# Mutating a nanobody against a Chloroflexota Rieske protein

The target is a Rieske domain-containing protein from an unclassified Chloroflexota bacterium, possibly just one domain of it. The binder is a 112-residue nanobody.

Target sequence: MLTAPRSALVTRLRRRQALRLGIGGGIAIVLAEFGGAFGAFFRPLRQSPFGGIVEAGPIDDILAYFRDTDDAPFLVTKGRYYLLHAPDGLLAAYRVCTHLGCVYRFEPSENQFHCPCHSSLFDRRTGVVLGGPAMRPLDLFPVQIVDGVVAVNTDPRQGNLLRRTGYDAGQATPAP

Starting nanobody: EVQLVESGGGLVQAGGSLRLSCVASGITVEDAYMAWYRQPPGNERDWVATIYKERIRYADSVKGRFTVSRDNAKNTLYLQMNSLEPEDTATYYCWDQFGDIWGQGTLVTVSS

Co-folded model of the target and the binder:
Amino acid sequence: MLTAPRSALVTRLRRRQALRLGIGGGIAIVLAEFGGAFGAFFRPLRQSPFGGIVEAGPIDDILAYFRDTDDAPFLVTKGRYYLLHAPDGLLAAYRVCTHLGCVYRFEPSENQFHCPCHSSLFDRRTGVVLGGPAMRPLDLFPVQIVDGVVAVNTDPRQGNLLRRTGYDAGQATPAP
Amino acid sequence: EVQLVESGGGLVQAGGSLRLSCVASGITVEDAYMAWYRQPPGNERDWVATIYKERIRYADSVKGRFTVSRDNAKNTLYLQMNSLEPEDTATYYCWDQFGDIWGQGTLVTVSS
């Protein structure tokens, strides 16, 4: 007993499969684009508390921020650091004034760091002293870029926190 | 002390409009790097728009419907939301990057 011609049956099955693949492909593309946008913005990273690894965010977003602001520091409150765009790459400056340990802040109108306790001033790009009474640059946490995400080790102990006398290129993590 | 206070949220029908306000104290909005974010119910925060000086950027999902502006005399950031859709339902937040400060949020509900 002959069934429907093979070509007609195959054509009907292929048309159904093509429709399902087309709809599935379209949904996958929309989900990938939507998921990608959420991923870039919504990256719901489980941030470690201060003293561990604290991420600043995707490198591309951070570089866009630096371009838009002419290298204004990027505050990461959870990590108690500012991400700086130094001439040679990225720094993470510990948010503790090197005079007597007050919390300093970036002052946009001054385009520099200003410690409110005794008015120590620091450079926005390198953290070096611009005005006393602080006698040395802001201390640094190590910065690394992992899978396009800037991550900072915020362990404040001496083996991790870099106390320095000036800025040099070896302190910066290269960035594109 | 820096403080951001959003207002202007509420219930609106689809196709409607709302204007959100973010009143700042302790910073100067004119000099700040500020953004609007929104958090849909049960979801994570979405970026909406960013303003710094003359530079304004919008998420693709709101471009052409939402407008960011500010009134420097009132130290206030605005979000004008037009042609609202049910998917715009969220708590809207303003954010100041230089201080890493968030407002408390204002709820916008868009009904069908």

Numbering is sequential along each chain, with no antibody scheme. All structures and outcomes here are computed at the interface, not measured.

The nanobody's CDR1 and CDR2 sit against a target helix. Binder Tyr33 packs on Tyr65 and Thr69, Tyr52 on Asp68 and Thr69, and Arg55 on Asp68, which also forms a salt bridge with binder Arg57. From CDR3, Gln97 and Phe98 lie against a largely aromatic target surface, while Asp100 rests on Leu75 and hydrogen-bonds to Thr77.

Each candidate is compared with its parent, the best design so far.

## Tyr52Leu

Binder Tyr52 lies on target Asp68 and Thr69. Leucine is predicted to impair binding. No reliable pose emerges, so the cause is uncertain, though a flat ring may cover this helix better than a branched chain.

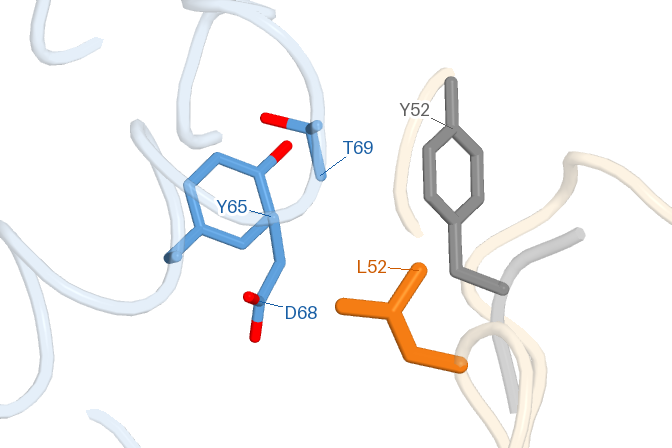
Tyr52Leu near Tyr65, Asp68 and Thr69, with the old side chain gray, the new one orange and target residues blue. The close-ups each come from a single predicted structure, whose polar contacts are dashed; the text follows the consensus of the predictions, so the two can differ.

## Asp31Thr/Gln97Arg

Binder Asp31 grazes target Pro108, and Gln97 packs on Tyr65 and Phe74. The pair is predicted to improve binding and becomes the parent.

In a shifted pose, Thr31 brushes Pro108 and Ser109, while Arg97 packs on Phe74 and hydrogen-bonds to the Leu75 backbone. Binder Asp100 loses its bond to the Thr77 backbone but keeps the other one to that residue. Arginine's new bond could explain the gain, but neither mutation is tested alone.

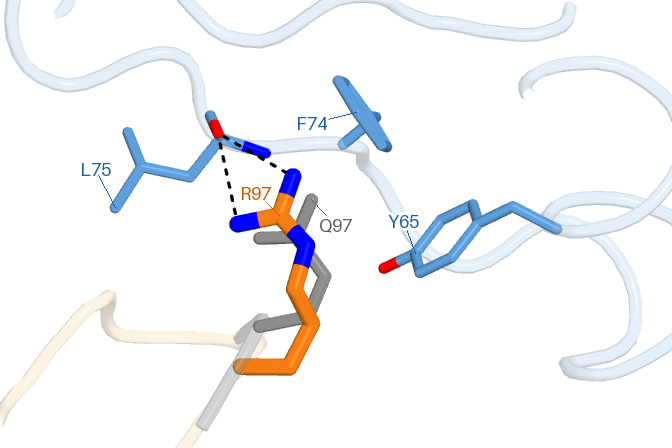
Gln97Arg with target Tyr65, Phe74 and Leu75.

## Arg97Met

Methionine replaces the arginine that touches target Phe74 and bonds to the Leu75 backbone. Predicted binding falls sharply. The nanobody takes a different pose, with Met97 on Tyr65 and Leu75. Methionine offers length but no side-chain hydrogen-bond donor, which suggests that arginine's polar tip matters.

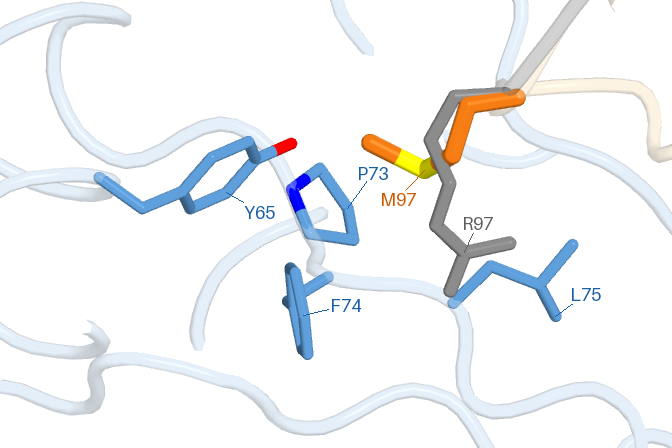
Arg97Met with target Tyr65, Pro73, Phe74 and Leu75, the old binder laid onto the new pose.

## Asp100Tyr

Binder Asp100 hydrogen-bonds to target Thr77. Tyrosine here is predicted to impair binding severely, and the complex cannot be modelled with confidence. The ring is probably a poor substitute for a compact carboxylate that accepts hydrogen bonds.

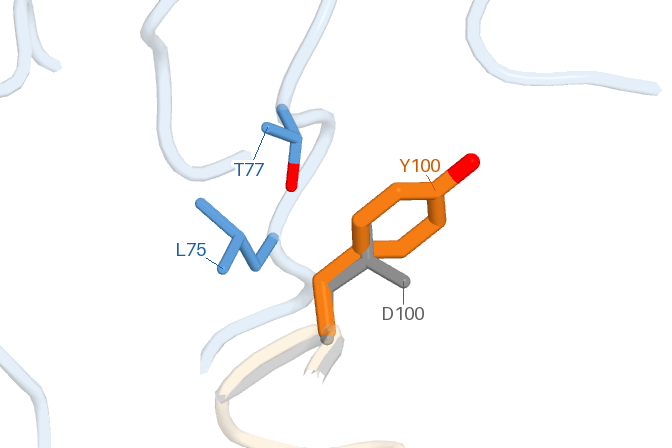
Asp100Tyr by target Leu75 and Thr77, overlaid on the parent's pose.

## Gly99Ser

Binder Gly99 only skims target Leu75. The prediction for serine is weaker binding. Ser99 makes the same faint contact, but the pose shifts and binder Phe98 comes off Thr69. Serine seems to disturb its neighbor without adding an interaction of its own.

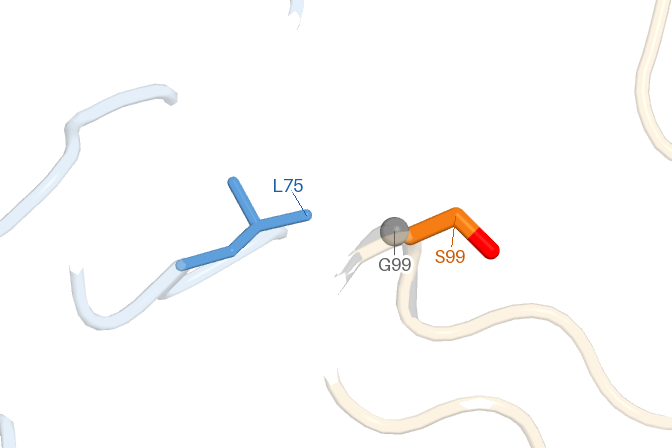
Gly99Ser beside target Leu75.

## Asp100Val

Valine takes the place of the aspartate bonded to target Thr77. This is expected to impair binding greatly and leaves no trustworthy pose. Valine is close to aspartate in size but has a nonpolar side chain, so compactness alone appears insufficient.

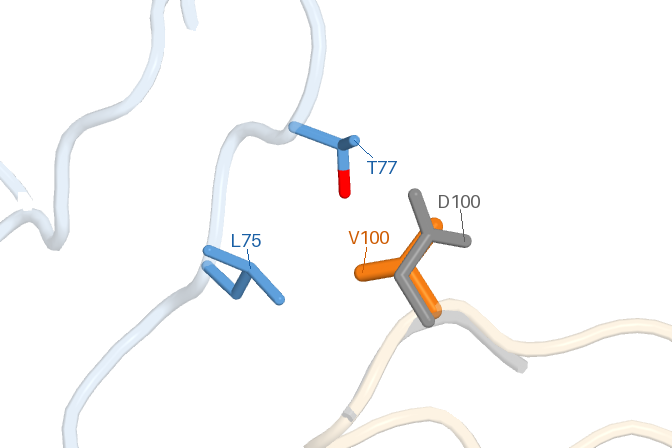
Asp100Val by target Leu75 and Thr77, overlaid on the parent's pose.

## Arg55Met/Gly99Pro

In the parent, Arg55 hydrogen-bonds to the backbone of target Asp68, and Gly99 sits at the edge of Leu75. Modelled binding is far weaker for this candidate, whose placement is uncertain. Methionine removes a donor and proline restricts the CDR3 backbone, so either could be responsible.

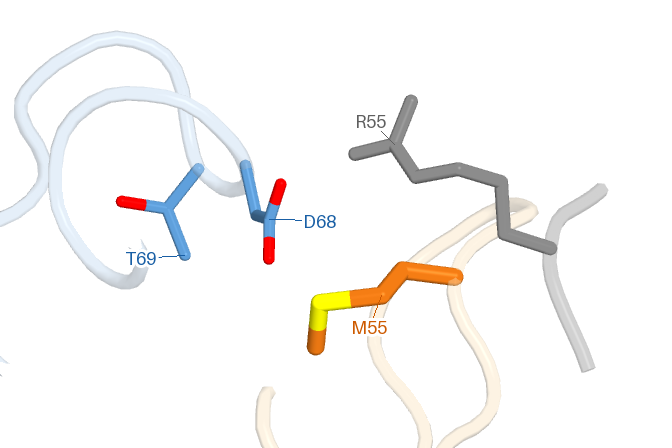
Arg55Met with target Asp68 and Thr69.

## Tyr33Thr/Arg97Phe

Binder Tyr33 covers target Tyr65 and Thr69, while Arg97 engages Phe74 and Leu75. Together the mutations are predicted to impair binding heavily. With no credible pose, the loss of a packing ring cannot be separated from the loss of arginine's hydrogen bond.

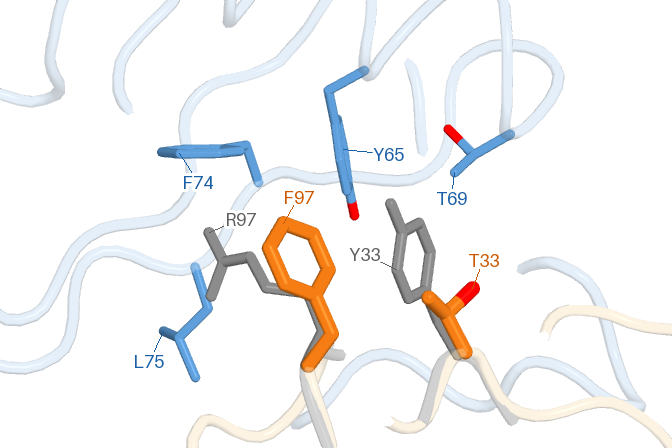
Tyr33Thr/Arg97Phe with target Tyr65, Thr69, Phe74 and Leu75, overlaid on the parent's pose.

## Arg97Val/Phe98Met

Next to Arg97 and its bond to target Leu75, binder Phe98 packs among Tyr65, Thr69, Ala72, Phe106 and Pro108. Changing both is predicted to impair binding.

The pose shifts, leaving Val97 on Tyr65 and Phe74, and Met98 on just Tyr65 and Thr69. Binder Tyr33 gains packing and a hydrogen bond with Asp68, and Asp100 recovers its bond to the Thr77 backbone. These gains apparently do not make up for the lost arginine bond and aromatic packing.

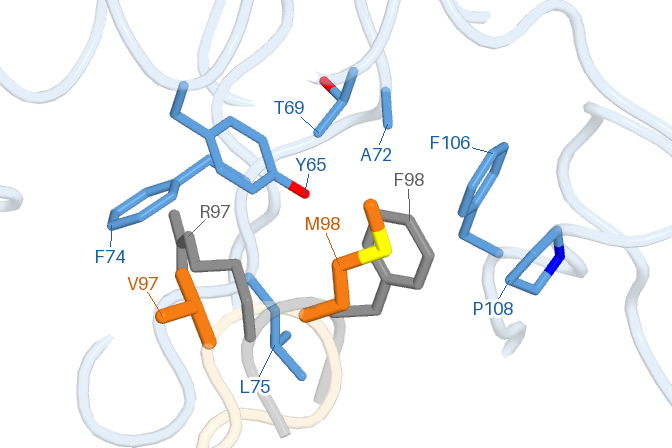
Arg97Val/Phe98Met amid target Tyr65, Thr69, Ala72, Phe74, Leu75, Phe106 and Pro108.

## Asp100Ser

This mutation puts a hydroxyl where the binder's carboxylate meets target Thr77. A large loss of binding is predicted, without a dependable pose. Since serine is small and polar yet fares like tyrosine and valine, aspartate's particular reach or charge is probably needed.

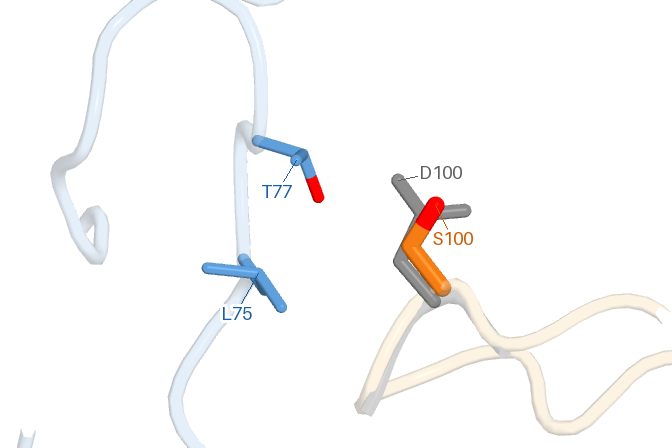
Asp100Ser by target Leu75 and Thr77, overlaid on the parent's pose.

## Tyr52Asp/Arg55Lys

In the parent's CDR2, Tyr52 rests on target Thr69 and Arg55 bonds to the Asp68 backbone. The combination is predicted to impair binding badly, and its position is unresolved. Asp52 may bring an unwelcome negative charge near Asp68, though lysine could also contribute.

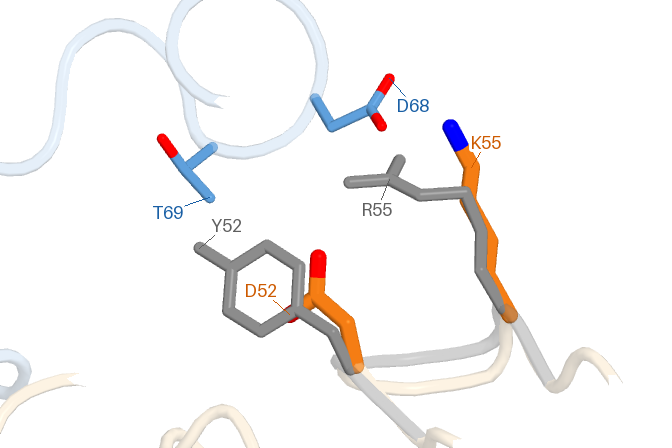
Tyr52Asp/Arg55Lys with target Asp68 and Thr69, overlaid on the parent's pose.

## Phe98Ile/Gly99Asn

Binder Phe98 spans the patch from target Tyr65 to Phe106, and Gly99 grazes Leu75. Computed binding weakens when both change.

In a different pose, Ile98 keeps Tyr65, Thr69 and Pro108 but misses Ala72 and Phe106. The Asn99 backbone hydrogen-bonds to target Arg105. Thinner packing at 98 may outweigh that bond, although the two effects are not isolated.

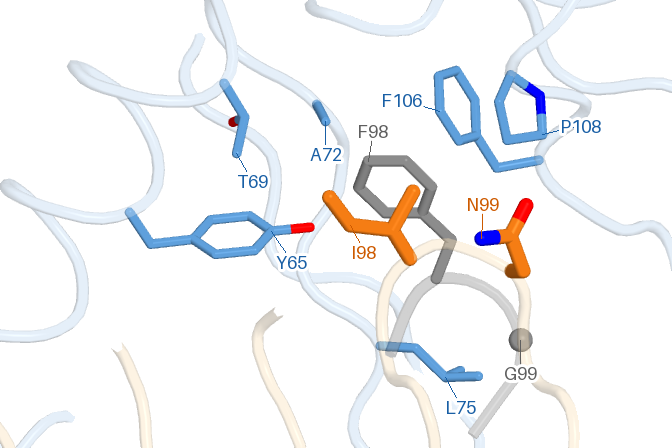
Phe98Ile/Gly99Asn amid target Tyr65, Thr69, Ala72, Leu75, Phe106 and Pro108.

## Arg55Lys

Here lysine alone replaces the arginine bonded to the backbone of target Asp68. It is predicted to impair binding. Lys55 hardly reaches Asp68 and the hydrogen bond is gone. The charge is unchanged, so arginine's reach and broad guanidinium group are the likely advantage.

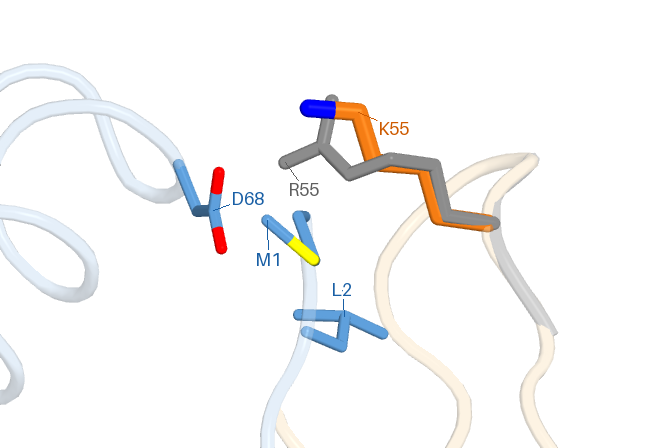
Arg55Lys with target Asp68, Met1 and Leu2, the old binder laid onto the new pose.

## Tyr33Asp

Binder Tyr33 packs on target Tyr65 and Thr69. With aspartate, expected binding drops steeply and no convincing pose remains. As threonine also appeared in a much weaker candidate, this spot plausibly needs the ring's broad surface.

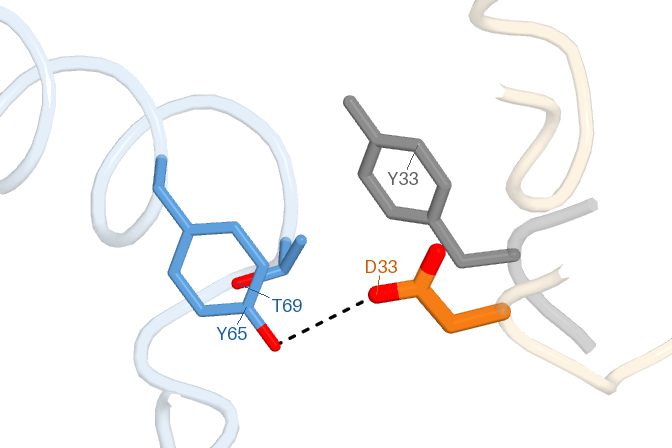
Tyr33Asp with target Tyr65 and Thr69.

## Phe98Glu/Gly99Tyr

These mutations replace the binder ring lying among target Tyr65, Ala72 and Phe106, plus the glycine near Leu75. They are predicted to impair binding greatly, with no reliable placement. A charge in that mostly nonpolar patch is likely costly, and tyrosine may crowd the loop.

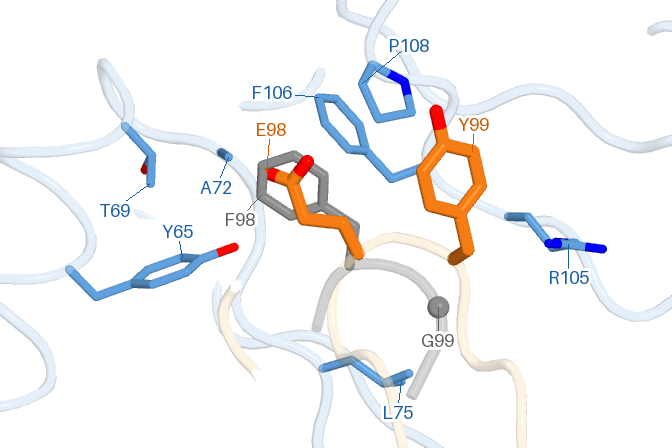
Phe98Glu/Gly99Tyr amid target Tyr65, Thr69, Ala72, Leu75, Arg105, Phe106 and Pro108.

## Tyr52Thr/Arg97Tyr

Binder Tyr52 contacts target Thr69, while Arg97 contacts Phe74 and the Leu75 backbone. Predicted binding is much poorer after the double swap. The pose is too uncertain to interpret, but the result agrees with earlier losses at both positions.

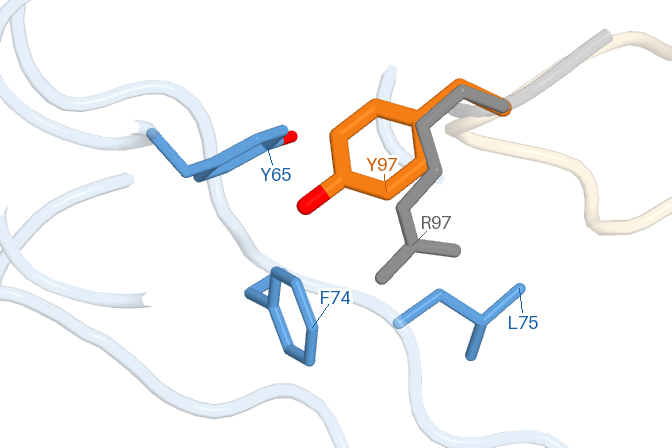
Arg97Tyr with target Tyr65, Phe74 and Leu75, overlaid on the parent's pose.

## Gly99Asp

Aspartate replaces the binder glycine that lightly touches target Leu75. This is predicted to improve binding, and the mutation is kept.

The pose shifts and Asp99 forms a salt bridge with target Arg105. Position 99 can therefore hold a side chain. Charge pairing is the likely benefit, since neutral serine gained no such partner.

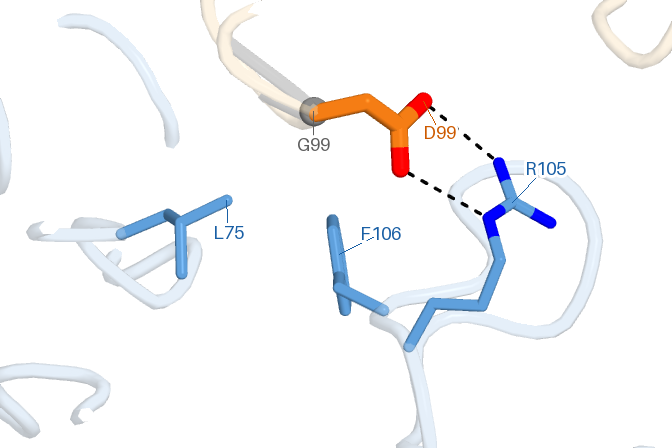
Gly99Asp with target Leu75, Arg105 and Phe106, the old binder laid onto the new pose.

## The resulting design and what the target favors

The best design carries Asp31Thr/Gln97Arg/Gly99Asp. Its predicted binding is far better than the starting nanobody's, with moderate confidence in the modelled interface.

Final nanobody: EVQLVESGGGLVQAGGSLRLSCVASGITVETAYMAWYRQPPGNERDWVATIYKERIRYADSVKGRFTVSRDNAKNTLYLQMNSLEPEDTATYYCWDRFDDIWGQGTLVTVSS

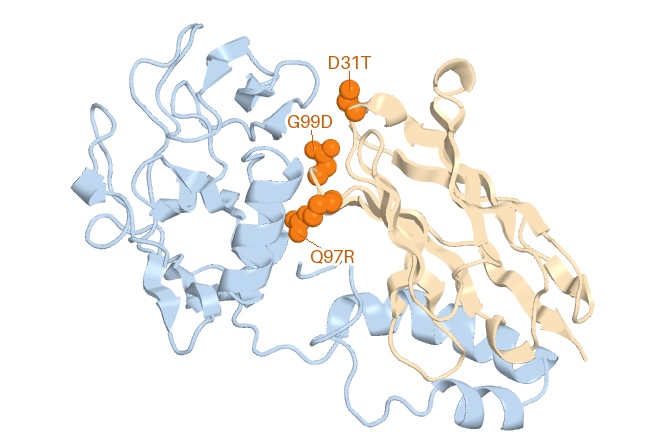
The final complex, with the target pale blue, the binder pale orange and the mutated side chains as orange spheres.

Along the target helix, the predictions favor aromatic rings at binder positions 33 and 52, covering Tyr65 and Thr69. They also favor arginine at 55, which in the final model both hydrogen-bonds to Asp68's backbone and pairs with its charge.

In CDR3, they favor Arg97 for packing on Tyr65 and Phe74 while bonding to the Leu75 backbone. Phe98 covers the patch extending to Phe106 and Pro108, although it was only ever replaced alongside another residue. Aspartate suits both 99, opposite Arg105, and 100, opposite Thr77.

Thr31's own contribution is unknown. Binder framework Arg45 lies near target Arg43, a possible repulsion that remains untested.

The predictions argue against shrinking the aromatic residues or making them acidic, replacing Arg97 with a hydrophobic residue, swapping Arg55 even for lysine, or giving up the carboxylate at 100.